Target, the septation protein SpoVG from Heliobacterium: MKVTDVTIRKSFEDSDLEAIVSVTFNDYFVVHDIKIIKEQNNYYIEMPKHKRADGQLVNIASPTNPTVMQEITKAIIRAYQENAVSEDSMAKQD
Starting binder, a 64-residue minibinder: PILEVDADSPPEELKEKAQETIEEVEKENPGGDADLNDLIAFLQSNLKFAKDYIEELEEEAENS

Here is the predicted structure of the unmutated complex.
Amino acid sequence: MKVTDVTIRKSFEDSDLEAIVSVTFNDYFVVHDIKIIKEQNNYYIEMPKHKRADGQLVNIASPTNPTVMQEITKAIIRAYQENAVSEDSMAKQD
Amino acid sequence: PILEVDADSPPEELKEKAQETIEEVEKENPGGDADLNDLIAFLQSNLKFAKDYIEELEEEAENS
Repeated sequence: MKVTDVTIRKSFEDSDLEAIVSVTFNDYFVVHDIKIIKEQNNYYIEMPKHKRADGQLVNIASPTNPTVMQEITKAIIRAYQENAVSEDSMAKQD
Repeated sequence: PILEVDADSPPEELKEKAQETIEEVEKENPGGDADLNDLIAFLQSNLKFAKDYIEELEEEAENS
């Protein structure tokens, strides 16, 4: 499974939540509202969740294979970092 | 992109489109490519979510 596009929808400055992104997989499947989380020097992703009536959070989609999850995590973060470096240079003045 | 999803996607439409998308990917994967098999499994997880969400809504309607 390959990440074929990452689009930044919203960015945050004073939060562990760095961005909300839309990710396209193999040009077939777009998952909106994937979260990019930064803690210290580490980046993580969080798949979008549905809150059930009993308060339980469930993923709307998730790879069941941990190796696949790790691979797409790396690809999403790499693409995000490429875009964020460019945006950071331009967003110096507000 | 054939299928787009978020946490607010209507589950009946999502179920139908996820099934169609799985069939399309399987049709293009006659050789059992590992990349596309992983994509099919990912789409199947979304299909399962849609089915479970429909059941949740039916249960809520019965208990109202």

The site on SpoVG centers on strand residues F25 and Y28 to D33, which show the binder F25, F29 and V31 as a greasy patch and Y28, V30 and H32 as partners for strand pairing. Around them lie the loop residues M1, K2, N26, M47 and I60 to T64, the strand residues H50, R52 and N59, and V68 on a helix. The binder meets this surface with its first strand (L3 to V5), which pairs with the target's Y28, V30 and H32 through the backbone, and with helix 2 (from about D35 to E56), whose F42 sits in the greasy patch. Helix 1 adds V25 and E28 near the target's Y28.

The structures and effects described here are likely, but unverified, predictions from a structural model. Whether any of these designs really binds is unknown.

Identify the impact of A7D + L43M + F49Y + Y53R on the binding strength of this binder.

Prediction: Binding strength decreases, by a wide margin. In the starting design, A7 sits in a loop near the target's I60, while helix 2 places L43 on F29, F49 on H50, V58 and I60, and Y53 on H50. The model finds no dependable pose for the variant, so its new contacts can't be read. The A7D charge near I60 may be unwelcome, but four substitutions arrive together and none can be singled out. The parent sequence stays the starting design.

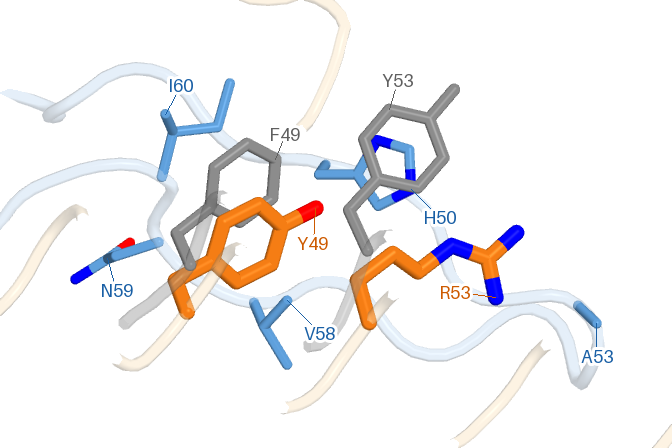
Close-up of F49Y and Y53R, with old side chains gray, new ones orange, and the target's H50, A53, V58, N59 and I60 blue. Dashes in these pictures mark polar contacts in a single prediction; the description keeps to bonds found in a majority of the models.

Can the L3A + D6E + D38P + E56N variant out-bind the parent sequence?

Prediction: No, it falls far short. L3 pairs with the target's Y28 and V30 and covers F29; D6 lies near D33, a like charge; D38 touches V68; E56 hydrogen-bonds to H50 and rests on R52. None of this survives in a pose the model trusts. A likely contributor is D38P, since proline tends to break a helix, though the other three changes may matter too. The parent sequence is unchanged.

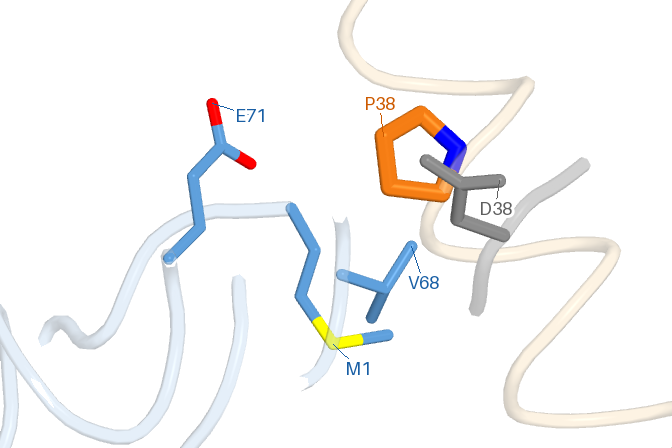
Close-up of D38P with the target's M1, V68 and E71.

Could you give me your best estimate of whether P1M + E28V strengthens, weakens or preserves binding to the target?

Prediction: Weakens it, by this estimate, and severely. P1, at the binder's tip, only grazes the target's Y28, whereas E28 on helix 1 hydrogen-bonds to that same tyrosine. Valine can't make that side-chain bond, which may be part of the cost. The variant's pose is too uncertain to say more, and the parent sequence holds.

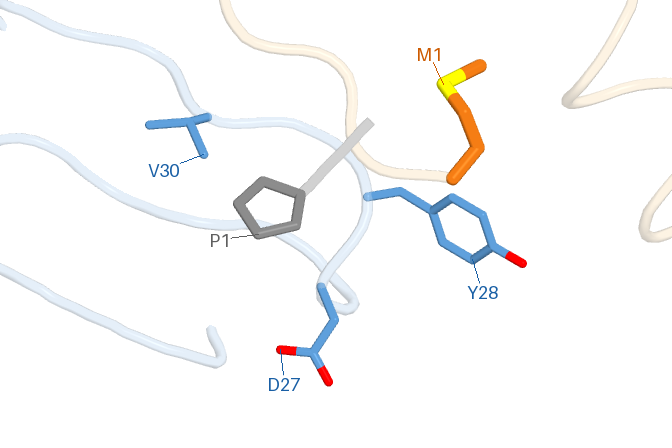
Close-up of P1M, laid onto the earlier design's pose, with the target's D27, Y28 and V30.

Identify the impact of D6S + D38Q + N46S + F49Y on the binding strength of this binder.

Prediction: Binding strength increases. S6 now touches the target's H32, where D6 had sat near the like-charged D33; removing that repulsion plausibly helps. On helix 2, Q38 keeps V68 and adds a hydrogen bond to the backbone of M1. S46 gives up F29 but keeps its bond to the backbone of I60, and Y49 holds the same H50, V58 and I60 as F49 did. T21, on helix 1, also gains contact with Y28. The credit belongs to the set, and all four substitutions carry forward into the new parent sequence.

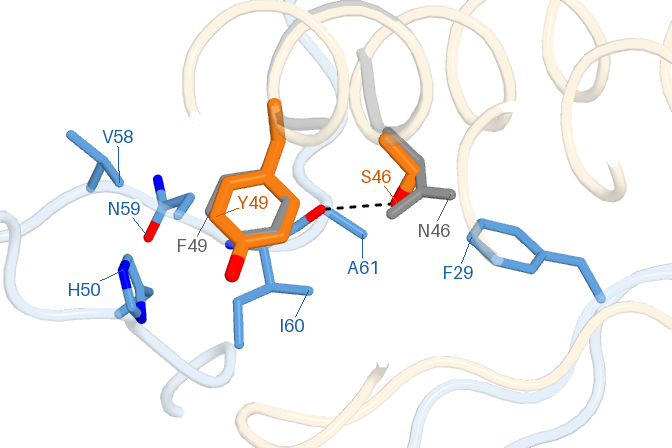
Close-up of F49Y and N46S with the target's F29, H50, V58, N59, I60 and A61.

Can the L43M + Y53R variant out-bind the parent sequence?

Prediction: Yes, it can. Both helix 2 positions keep their partners: M43 still covers the target's F29, and R53 still lies against H50. Nearby, the binder's L39 gains F25 and F29, while E4 loses its packing on H32, Y49 loses V58, and E56 loses a bond to the backbone of A53. With gains and losses so mixed, the contacts don't clearly explain the improvement. Both substitutions join the parent sequence. It now holds three of the first round's four changes, which casts some suspicion on A7D, although the background has changed too.

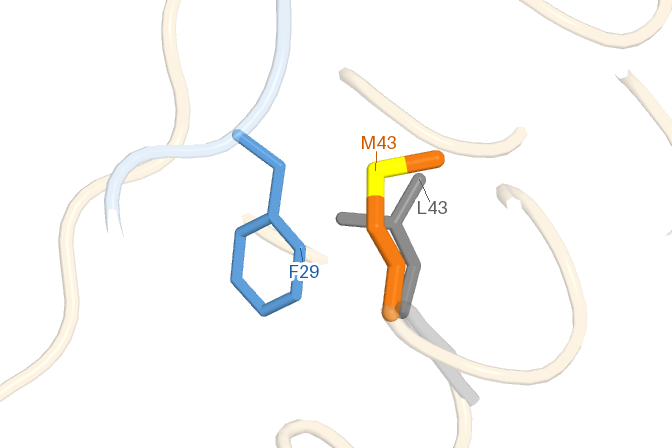
Close-up of L43M with the target's F29.

Could you give me your best estimate of whether D35E + S45N strengthens, weakens or preserves binding to the target?

Prediction: Strengthens it, by this estimate. At the start of helix 2, D35 bonds to the backbone of the target's M1. E35 trades that for a salt bridge with K2 and a hydrogen bond to N26, still touching M1. Farther along, N45 keeps the bond S45 made to the backbone of S62 and adds one to T64. The longer acid's pairing with a lysine is a plausible source of the gain, but the two changes are not separated. Both carry forward.

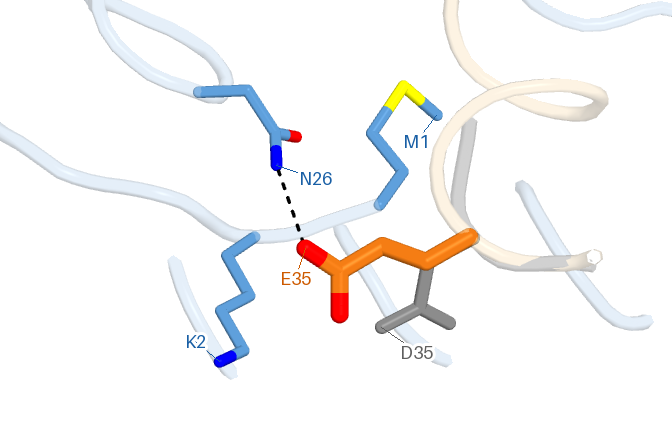
Close-up of D35E with the target's M1, K2 and N26.

Identify the impact of V5L + N45R + Y49N + E56L on the binding strength of this binder.

Prediction: Binding strength decreases, by a wide margin. On the strand, L5 keeps its backbone pairing and F29, swapping the target's V31 for I60 and A61. Helix 2 loses more: R45 touches S62 and T64 without N45's hydrogen bonds, N49 leaves H50 and I60 for a bond to S62, and L56 gives up E56's bond to H50 and salt bridge with R52. Losing an acid opposite an arginine probably hurts, though the blame is shared. The parent sequence remains the one from the previous round.

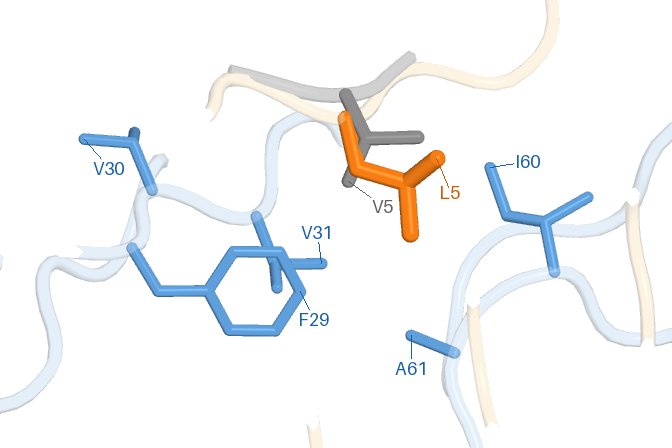
Close-up of V5L with the target's F29, V30, V31, I60 and A61.

Can the E12K + A34P variant out-bind the parent sequence?

Prediction: No, it falls far short. Neither E12, on helix 1, nor A34, at the start of helix 2, makes a lasting contact with the target, so lost contacts at these positions can't explain the result. Proline's rigid backbone may disturb the binder's own fold, but that is only an inference, and the variant has no reliable pose. The parent sequence stands.

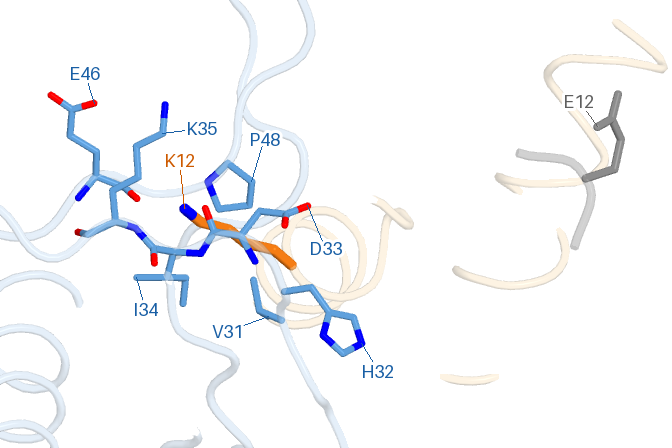
Close-up of E12K, laid onto the earlier design's pose, with the target's V31, H32, D33, I34, K35, E46 and P48.

Could you give me your best estimate of whether E4L + S6D + A7V + E28V strengthens, weakens or preserves binding to the target?

Prediction: Weakens it, by this estimate, and severely. In the parent sequence, E4 hydrogen-bonds to the target's H32 and rests on V30, S6 touches H32, A7 lies near D33 and I60, and E28 is only loosely near Y28. Leucine can't replace E4's side-chain bond, and S6D returns an acid to the neighborhood of D33; either could contribute. The model settles on no pose, and nothing carries forward.

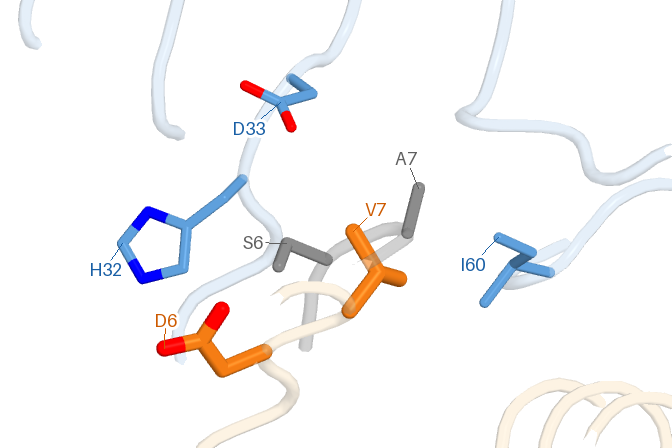
Close-up of A7V and S6D with the target's H32, D33 and I60.

Identify the impact of S46G + E56V on the binding strength of this binder.

Prediction: Binding strength decreases, by a wide margin. This time the pose can be read. G46 loses the bond from S46's side chain to the backbone of the target's I60, and V56 loses both the bond to H50 and the salt bridge with R52. Two polar anchors on helix 2 vanish together, a likely reason for the drop, but their shares can't be split. The parent sequence is kept.

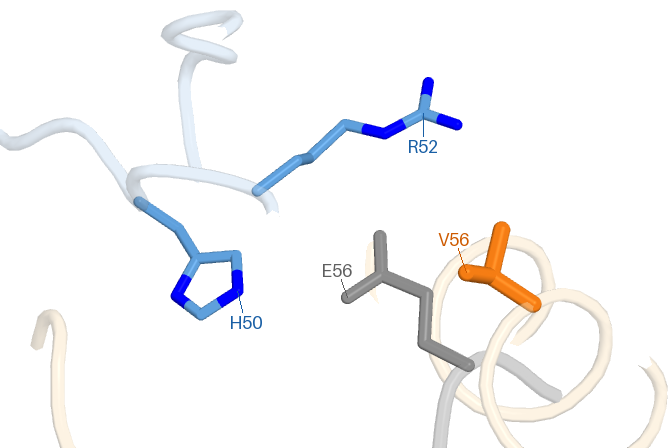
Close-up of E56V with the target's H50 and R52.

Can the L3I + E4I + R53F + E56D variant out-bind the parent sequence?

Prediction: No, it falls far short. I3 preserves all of L3's contacts, and F53 keeps the target's H50 while adding R52. By contrast, I4 loses V30 and the hydrogen bond to H32, though it still touches H32, and D56 reaches nothing steadily. Aspartate has glutamate's charge on a shorter side chain, which may be why R52 is lost. S46 and N45 also lose their hydrogen bonds to I60 and T64. The parent sequence is unchanged.

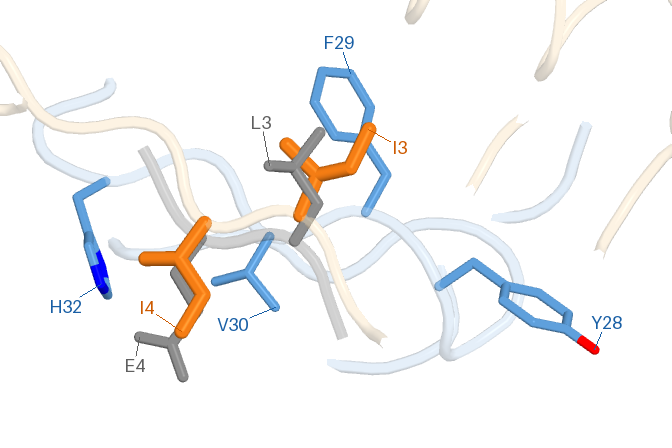
Close-up of L3I and E4I with the target's Y28, F29, V30 and H32.

Could you give me your best estimate of whether L3I + E35D + F42L + R53Y strengthens, weakens or preserves binding to the target?

Prediction: Weakens it, by this estimate, and severely. I3 again matches L3, and Y53 stays on the target's H50. D35 returns to the backbone of M1 but loses K2 and N26, while L42 loses V31, M47 and P63 from the greasy patch that F42 fills. Leucine is smaller than phenylalanine and has no ring, so poorer filling there is a reasonable suspect alongside the lost salt bridge. The parent sequence holds.

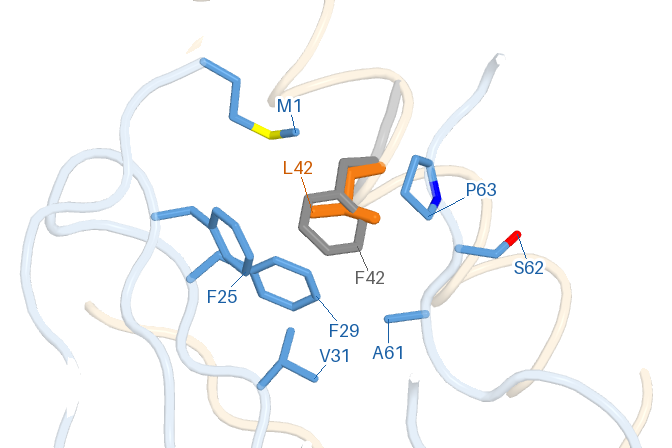
Close-up of F42L with the target's M1, F25, F29, V31, A61, S62 and P63.

Identify the impact of S46A + E56M on the binding strength of this binder.

Prediction: Binding strength decreases, by a wide margin. A46 stays near the target's F29, I60 and A61 but can't make serine's hydrogen bond, and M56 only brushes R52, without the charge to pair with it. N45's bond to T64 goes as well. The likely cause again is lost polar anchoring on helix 2, with the two changes unseparated. The parent sequence remains.

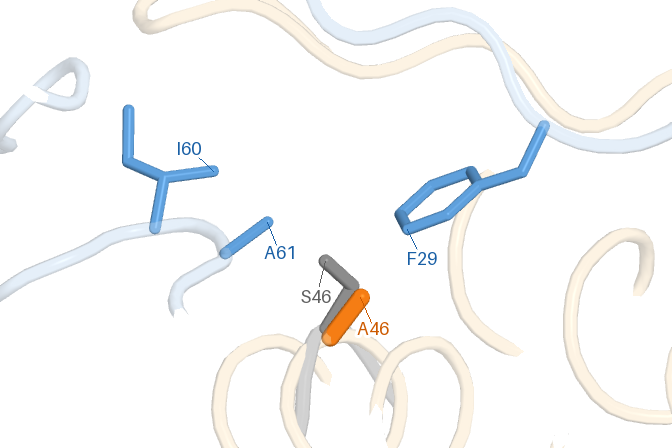
Close-up of S46A with the target's F29, I60 and A61.

Can the L3P + L39F variant out-bind the parent sequence?

Prediction: No, it falls far short. L3 sits where the binder's strand pairs with the target's Y28 and V30, and L39 on helix 2 nestles among M1, N26, Y28 and F29. Proline is poorly suited to strand pairing, so L3P is a natural suspect; the bulkier ring of L39F may also fit badly. With no trustworthy pose, neither is confirmed. The parent sequence stays.

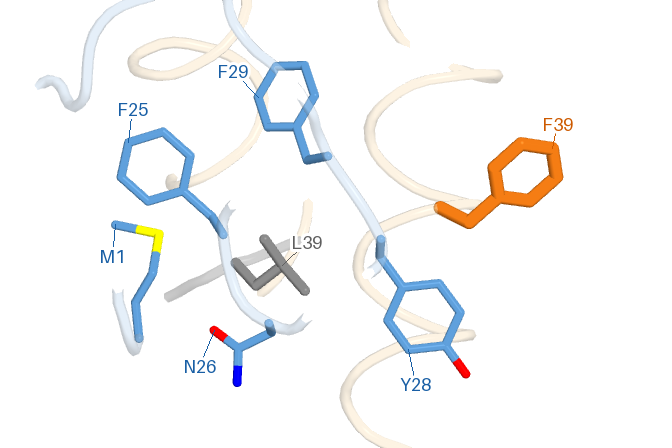
Close-up of L39F, laid onto the earlier design's pose, with the target's M1, F25, N26, Y28 and F29.

Could you give me your best estimate of whether I2M + V25Q strengthens, weakens or preserves binding to the target?

Prediction: Weakens it, by this estimate, and severely. V25 on helix 1 packs against the target's Y28; Q25 ends up against F12 instead, as the whole pose shifts. M2 finds no lasting partner, and E35 loses M1, K2 and N26. Swapping a greasy side chain for a polar one beside Y28 may loosen helix 1, though I2M could share the blame. The parent sequence is retained.

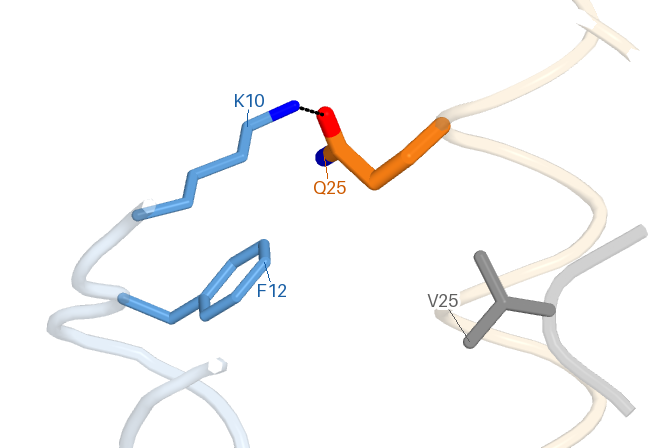
Close-up of V25Q, with the old binder laid onto the new pose, and the target's K10 and F12.

Identify the impact of V5E + R53E on the binding strength of this binder.

Prediction: Binding strength decreases, by a wide margin. V5, on the strand, covers the target's F29 and V31, and R53, on helix 2, lies against H50. A charged glutamate among greasy residues is a poor match, which probably counts against V5E; the effect of R53E can't be told apart. No pose is dependable, and the parent sequence stands.

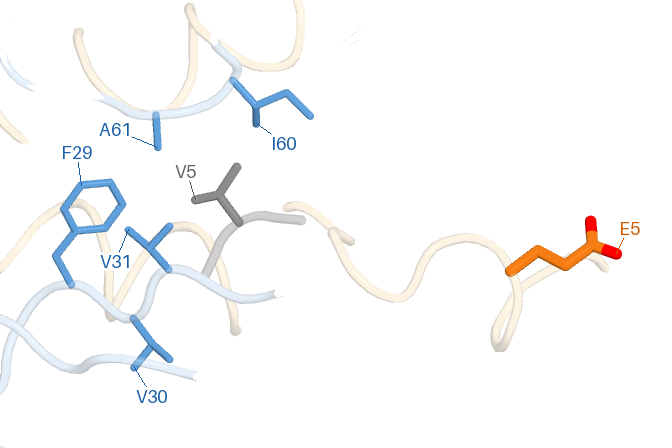
Close-up of V5E, laid onto the earlier design's pose, with the target's F29, V30, V31, I60 and A61.

Can the P1S + L3V + E4Q + E56L variant out-bind the parent sequence?

Prediction: No, it falls far short. P1 matters little to the contacts, but L3 covers the target's F29, E4 bonds to H32, and E56 pairs with R52. E4Q and E56L each remove a negative charge, and the loss opposite R52 is the easier one to connect with the predicted drop. The pose is unresolved, so this remains an inference. The parent sequence is kept.

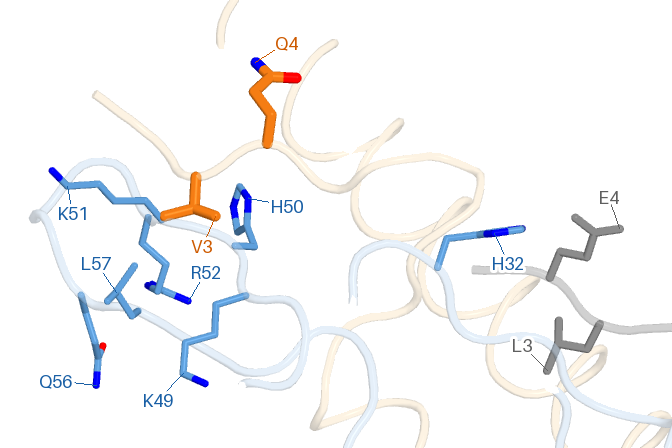
Close-up of L3V and E4Q, laid onto the earlier design's pose, with the target's H32, K49, H50, K51, R52, Q56 and L57.

Could you give me your best estimate of whether V5Y + E56S strengthens, weakens or preserves binding to the target?

Prediction: Weakens it, by this estimate, and severely. Y5 is much larger than the valine that sits on the target's F29 and V31, and S56 has no charge to offer R52. Either change could be costly, but the model yields no firm pose to decide between them. The parent sequence does not change.

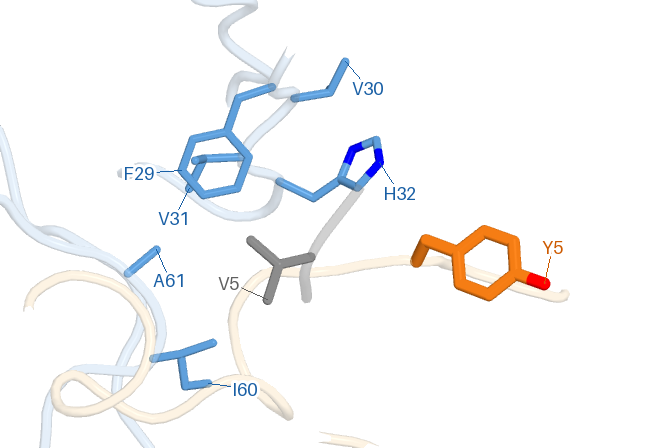
Close-up of V5Y, laid onto the earlier design's pose, with the target's F29, V30, V31, H32, I60 and A61.

The best design overall is therefore the one reached with D35E + S45N, which also carries D6S + D38Q + N46S + F49Y and L43M + Y53R. It is predicted to bind far more strongly than the starting design, in a confidently modelled pose.

Final binder: PILEVSADSPPEELKEKAQETIEEVEKENPGGDAELNQLIAFMQNSLKYAKDRIEELEEEAENS

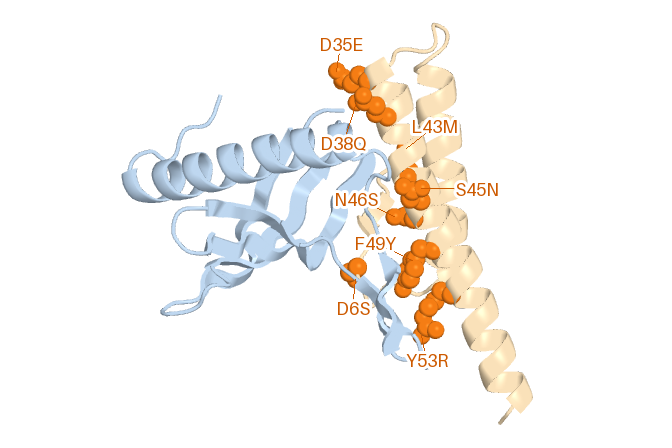
The whole final complex, with the target pale blue, the binder pale orange, and side chains that differ from the start shown as orange spheres.

What does this target want from a binder? The predictions favor a first strand that pairs with the target's Y28, V30 and H32, with leucine at binder position 3, valine at 5 and a glutamate at 4. Isoleucine at 3 keeps the contacts, but it has only been tried in company that fails. Proline at 3, or a charge at 5, looks unwise.

On helix 2, they favor F42 in the greasy patch, with L39 and M43 beside it; a glutamate at 35 for the target's K2; small polar side chains at 45 and 46 to bond with the loop from I60 to T64; and a tyrosine at 49 against I60 and H50. Glutamate at 56, facing H50 and R52, is the most consistent hint: every replacement tried there accompanies a large predicted loss, though never alone. Position 53 tolerates arginine, but the case for it over tyrosine is not isolated.

On helix 1, a greasy residue at 25 suits Y28. It also seems prudent to avoid an acid at 6, near D33, and proline within helix 2. Because nearly every lesson comes from combined substitutions, each is best treated as a hypothesis to test one change at a time.